# Side-chain substitutions in a minibinder against a DUF952 protein

The target is a DUF952 domain-containing protein from Pentapetalae.

Target sequence: MSELVYRISTAKEWEELQSNGSSFGGDLDKSSAFIHLSKLDQVRSTLENFFLNSKEELYLLQIDAKKLGDGLVYEIVDGKNSFPHFYGPSRSFVPLPLDAVTKAEKLTLTDGRFSCSLLD

Starting binder sequence: GAERLYRQIEPLYRELKRLAEAGEDPERVVELWDELAPLFQRFFAASDIREEHEEEARQMRVYAIYAFMRAKQMLN

Predicted starting complex, target first:
């Protein structure tokens, strides 16, 4: 146990992860060549900044950082805030494994605010 | 090779960074990312990457993605 990181996932990506046992994420992850993750205290602002207009249902995936091992790297993205990013060996692009997911909860949007029990 | 790719990445990244820091021309920032992404992919797949360029290119890619995300938000 110990450190947790989070994936804001579309329903389609979550379905792919469950069906295949792993997922390369969405278009941004594929073009960036790493899986974008968040710390718990970054999830709400990330949802508000980038997901308010999402046409797809969203899930919050809780992820055991230990299962990602040395592939989990915290990188500064905006000059001050570091975000967890998941890489393969030598910073290669590898899929996020289902085995690392400890919880998955559907996000609901009410009056501009996302909610699920992981965020309470 | 990796050196040639790095020389292609640098000027595109410089323009992207300038526009993003100024909050200007989000359509151009998106276009620059569309050009940079495959160059980064080829660069990191190369076998002859210099260590000093590898770390710099990783930092460039991370910022460029952030700039791209912000630009997409501005166009929304």

All structures and binding effects described here are computed, and none has been tested by experiment.

## Step 1: Val62Met

Binder Val62, in helix 3, rests against target Glu75, Val77 and His85. The Val62Met variant underperforms the parent sequence, here the starting design, in predicted binding. No reliable complex emerges, so crowding by the longer side chain is only a possibility.

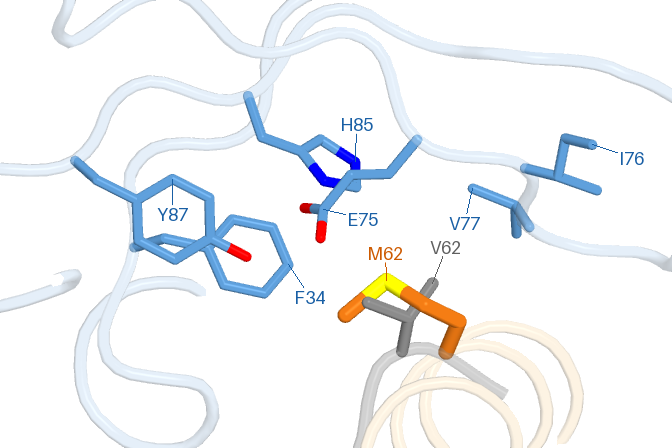
Val62Met, with the old side chain in gray, the new one in orange and target residues, including Glu75, Val77 and His85, in blue. In every panel, a dashed line is a polar contact in that particular model; some don't hold up in repeat predictions, and the text doesn't count them.

## Step 2: Arg58Lys and Ile65Leu

Binder Arg58 lies against the like-charged target Arg91, while binder Ile65 touches target Leu28, Ser32 and Phe34. Together, Arg58Lys and Ile65Leu sharply reduce predicted binding. Both helix 3 substitutions are conservative, and the uncertain pose leaves the loss unexplained.

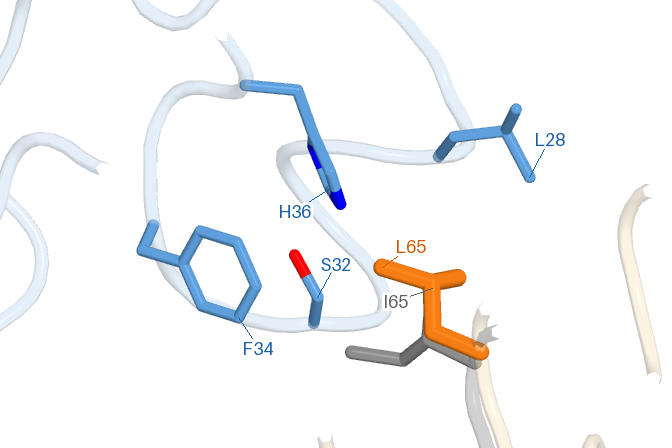
Ile65Leu beside target Leu28, Ser32, Phe34 and His36.

## Step 3: Phe68Ala

Phe68Ala removes a helix 3 ring that contacts target Leu28. The substitution impairs modeled binding. Its new contacts cannot be assigned confidently, but alanine may be too short to cover the leucine.

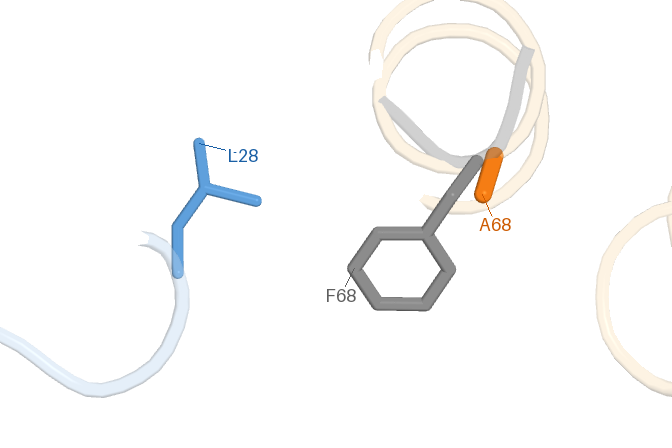
Phe68Ala beside target Leu28.

## Step 4: Arg58Glu and Gln73Tyr

Arg58Glu reverses the charge next to target Arg91, and Gln73Tyr replaces a helix 3 amide that hydrogen-bonds to the backbone of target Asn49. The variant is predicted to bind less well than the parent sequence. Its placement is uncertain, and neither substitution can be singled out.

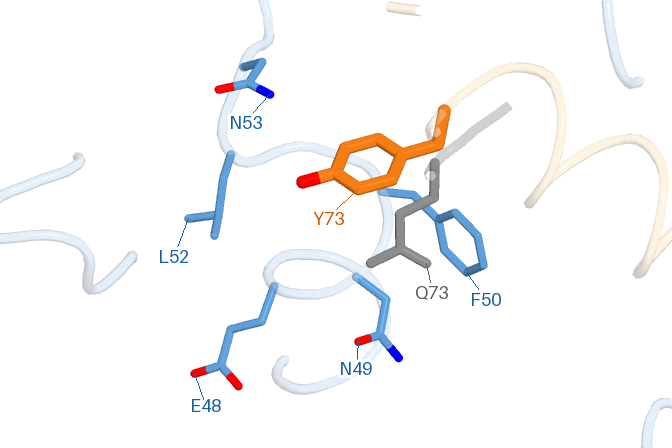
Gln73Tyr near target Asn49, Phe50 and Asn53.

## Step 5: Trp33Phe and Arg58Glu

Trp33Phe shrinks a helix 2 ring lying on target Ser31 and Ser32, while Arg58Glu again changes the neighbor of target Arg91. The effect on computed binding is a large reduction. No dependable pose results, though losing the broad indole surface may contribute.

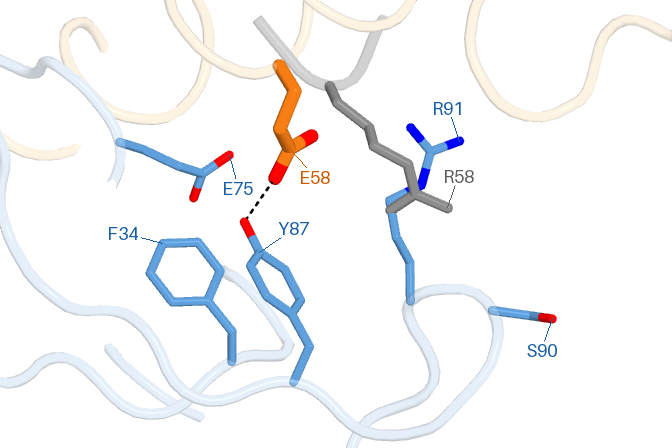
Arg58Glu near target Glu75, Tyr87 and Arg91.

## Step 6: Arg58Asp

Arg58Asp alone replaces the arginine beside target Arg91 with a short acid. It impairs predicted binding and yields no trustworthy pose. Target Glu75 is also nearby, so an acid may exchange one repulsion for another.

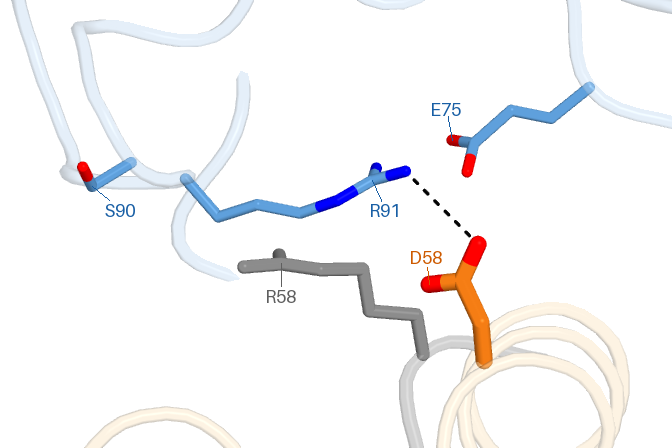
Arg58Asp near target Glu75, Ser90 and Arg91.

## Step 7: Trp33Gln and Arg58Gln

Trp33Gln and Arg58Gln put neutral amides at the positions touching target Ser31, Ser32 and Arg91. Modeled binding falls below that of the parent sequence, still the starting design. With the geometry unresolved, the cause remains open.

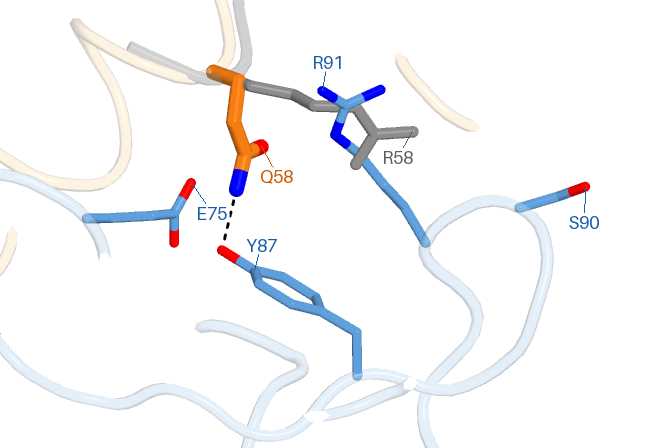
Arg58Gln near target Glu75, Tyr87 and Arg91.

## Step 8: Arg58His and Gln73Asn

Arg58His places an imidazole beside target Arg91, and Gln73Asn shortens the amide contacting target Asn49. The pair improves predicted binding, and the variant becomes the parent sequence.

Binder His58 hydrogen-bonds to target Glu75 and Tyr87, while binder Glu55 gains a salt bridge to target Arg91. Binder Asn73 keeps the bond to the target Asn49 backbone and now leans on target Phe50. Better complementarity at either site could explain the gain.

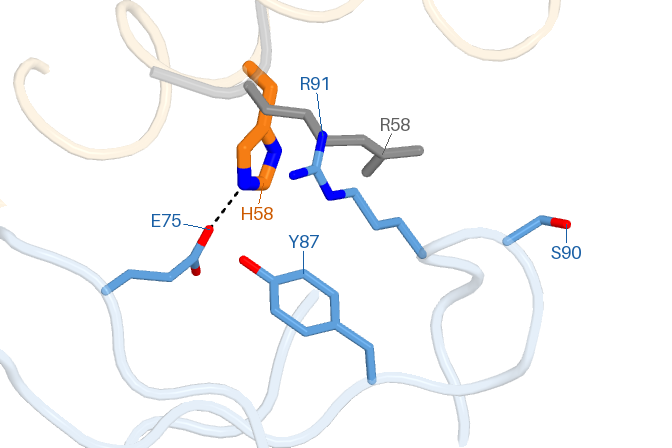
Arg58His with target Glu75, Tyr87 and Arg91.

## Step 9: Ile65Ser

Ile65Ser exchanges a branched hydrophobe touching target Leu28 and Ser32 for a small polar residue. It greatly improves computed binding and is carried forward.

The serine hydrogen-bonds to target His36. Binder Tyr66 also reaches that histidine, and binder Trp33 gains a hydrogen bond to target Ser31, although some contact with target Val77 and Asp78 is lost. The smaller side chain probably lets the helix settle while satisfying a polar partner.

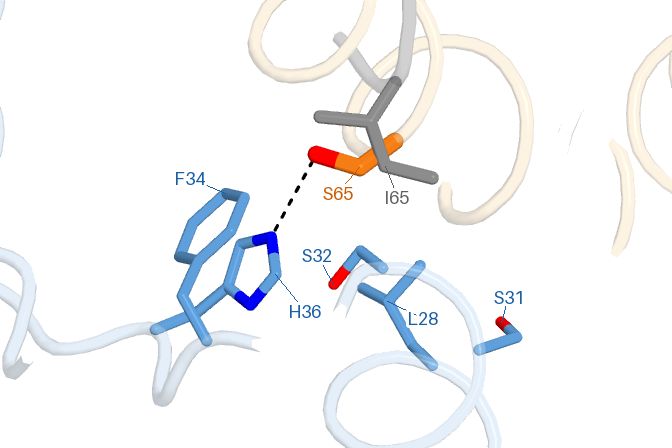
Ile65Ser with target Leu28, Ser32 and His36.

## Step 10: Asn73Ser

Binder Asn73 now touches target Phe50, Phe51 and Asn53, hydrogen-bonding to the last. The Asn73Ser variant parallels the parent sequence in predicted binding and is not adopted. Serine bonds to the target Phe50 backbone, and its own backbone still bonds to target Asn53, suggesting that either small polar residue can serve.

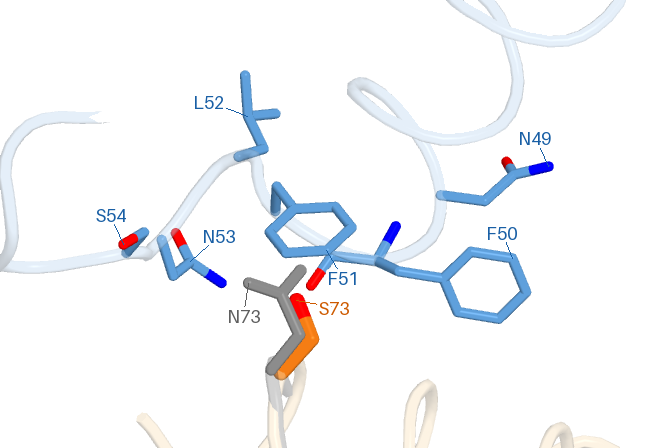
Asn73Ser beside target Phe50, Phe51 and Asn53.

## Step 11: Asn73Val

Asn73Val makes the same position, facing target Phe50, Phe51 and Asn53, nonpolar. Modeled binding drops steeply. Valine retains only target Phe50, and binder Ser65 and Tyr66 lose target His36. The missing hydrogen bonds may normally help hold the whole helix in register.

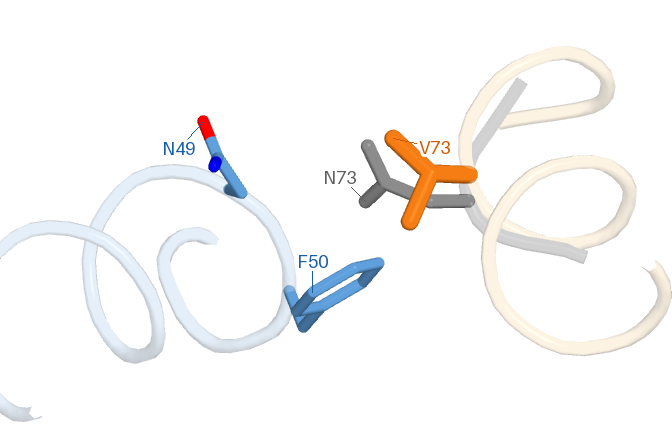
Asn73Val near target Asn49 and Phe50, with the old binder superimposed on the new pose.

## Step 12: Phe68Val

Phe68Val replaces the ring on target Leu28 with a compact branched group. It improves predicted binding and joins the parent sequence.

Valine still touches the leucine, which binder Trp33 now reaches too, and binder Met69 gains contact with target His36. Valine may offer enough hydrophobic surface while letting its neighbors approach. Alanine may offer too little, although step 3 uses a different parent sequence.

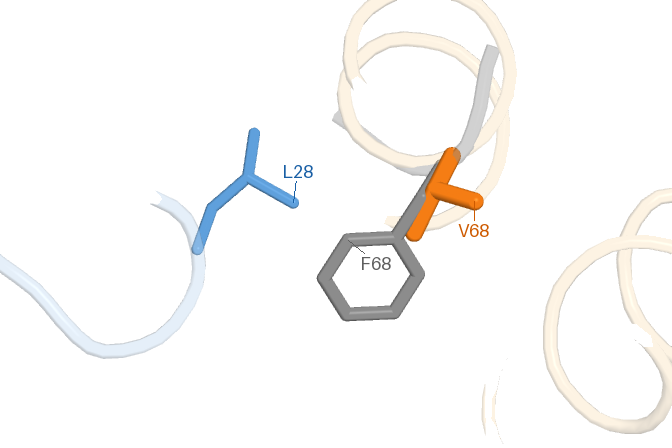
Phe68Val beside target Leu28.

## Step 13: His58Glu and Ser65Val

His58Glu replaces the hydrogen-bond partner of target Glu75 and Tyr87, and Ser65Val replaces that of target His36. The variant's predicted binding falls far short of the parent sequence's.

All these bonds disappear. Binder Glu58 forms a salt bridge with target Arg91, but binder Glu55 loses its own, and the valine sits against target Leu28, Phe34 and His36. Covering that histidine without a polar partner may be costly, though the two effects cannot be separated.

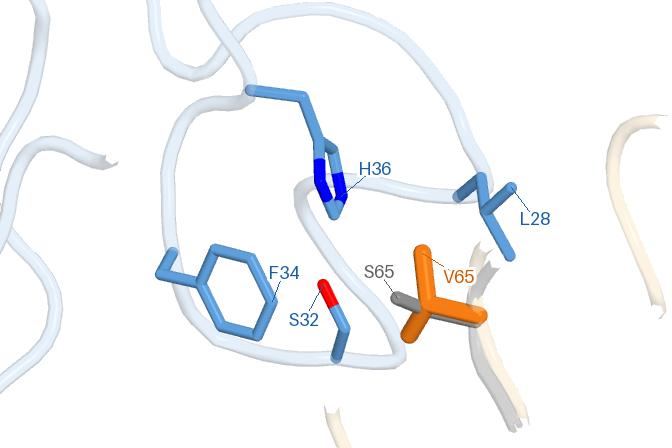
Ser65Val with target Leu28, Phe34 and His36.

## Step 14: His58Arg

His58Arg restores the starting residue at the position bonded to target Glu75 and Tyr87. It does essentially nothing to computed binding, and histidine stays.

Those hydrogen bonds and the salt bridge from binder Glu55 vanish, while binder Ala37 and Val62 gain contacts with target Ser31 and His85, respectively. The histidine network therefore seems dispensable in this background, a caution against crediting it for step 8.

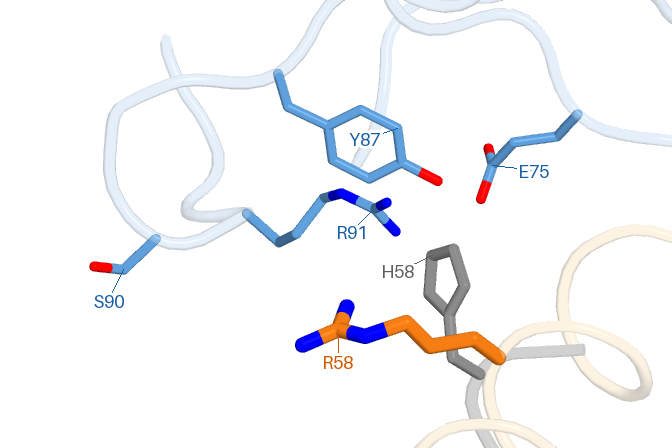
His58Arg with target Glu75, Tyr87 and Arg91.

## Step 15: Arg70Lys

Arg70Lys conserves the charge of a helix 3 residue lying across target Asn49 and Phe50. It scarcely moves predicted binding, so arginine remains. Lysine keeps only the phenylalanine contact, which either long side chain can apparently supply.

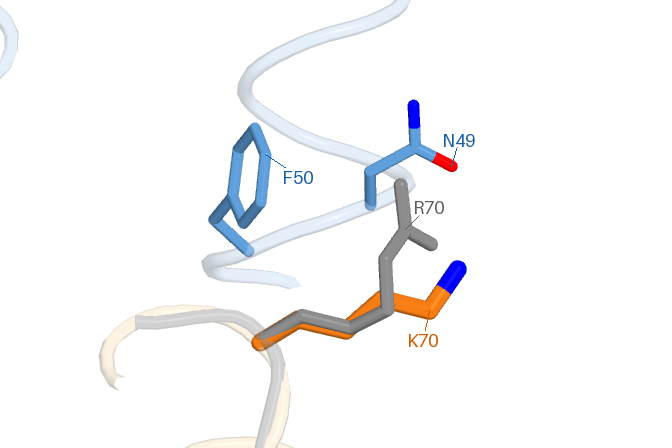
Arg70Lys beside target Asn49 and Phe50.

## Step 16: Tyr66Asn

Binder Tyr66, in helix 3, nestles among target His36, Phe50, Val77, Phe83 and His85, hydrogen-bonding to the last. The Tyr66Asn variant underperforms the parent sequence in modeled binding. Asparagine reaches only target Val77, probably leaving this largely aromatic pocket underfilled.

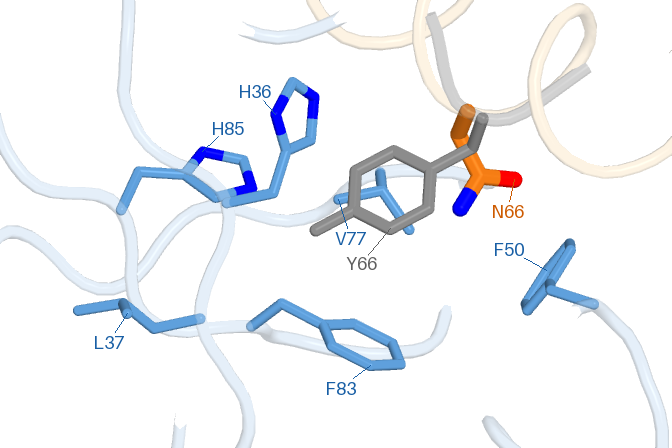
Tyr66Asn among target His36, Phe50, Val77, Phe83 and His85.

## What the target favors

The best design carries Arg58His, Ile65Ser, Phe68Val and Gln73Asn. Its interface is modeled with confidence, and it is predicted to bind far better than the starting design.

Final binder sequence: GAERLYRQIEPLYRELKRLAEAGEDPERVVELWDELAPLFQRFFAASDIREEHEEEAHQMRVYASYAVMRAKNMLN

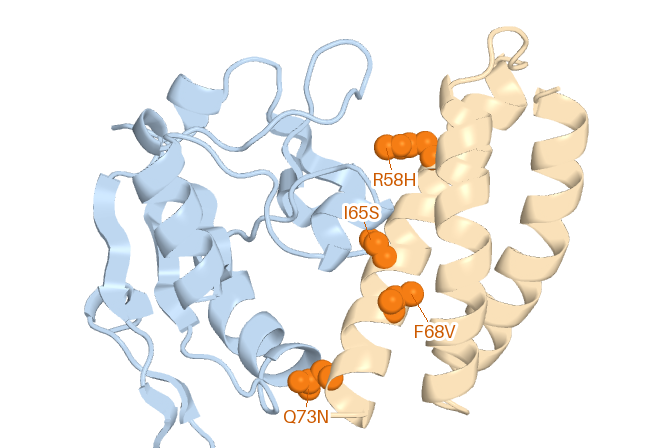
The final complex, with the target in pale blue, the binder in pale orange and side chains that differ from the start as orange spheres.

The predictions favor an interface carried by binder helix 3, supported by binder Trp33 against target Leu28, Ser31 and Ser32. The clearest preferences in the binder are a small hydroxyl side chain at 65 for target His36, a large aromatic at 66 for the adjoining pocket, a compact hydrophobe at 68 for target Leu28, and a short hydrogen-bonding residue at 73 for the target backbone around Phe50 and Asn53. Binder position 58 accepts histidine or arginine, and 70 accepts arginine or lysine.

The predictions disfavor isoleucine at binder position 65, asparagine at 66 and valine at 73, as well as methionine at 62 and alanine at 68 in the starting background. They also argue against an acid at 58: despite the neighboring target Arg91, every variant carrying one is predicted to bind worse.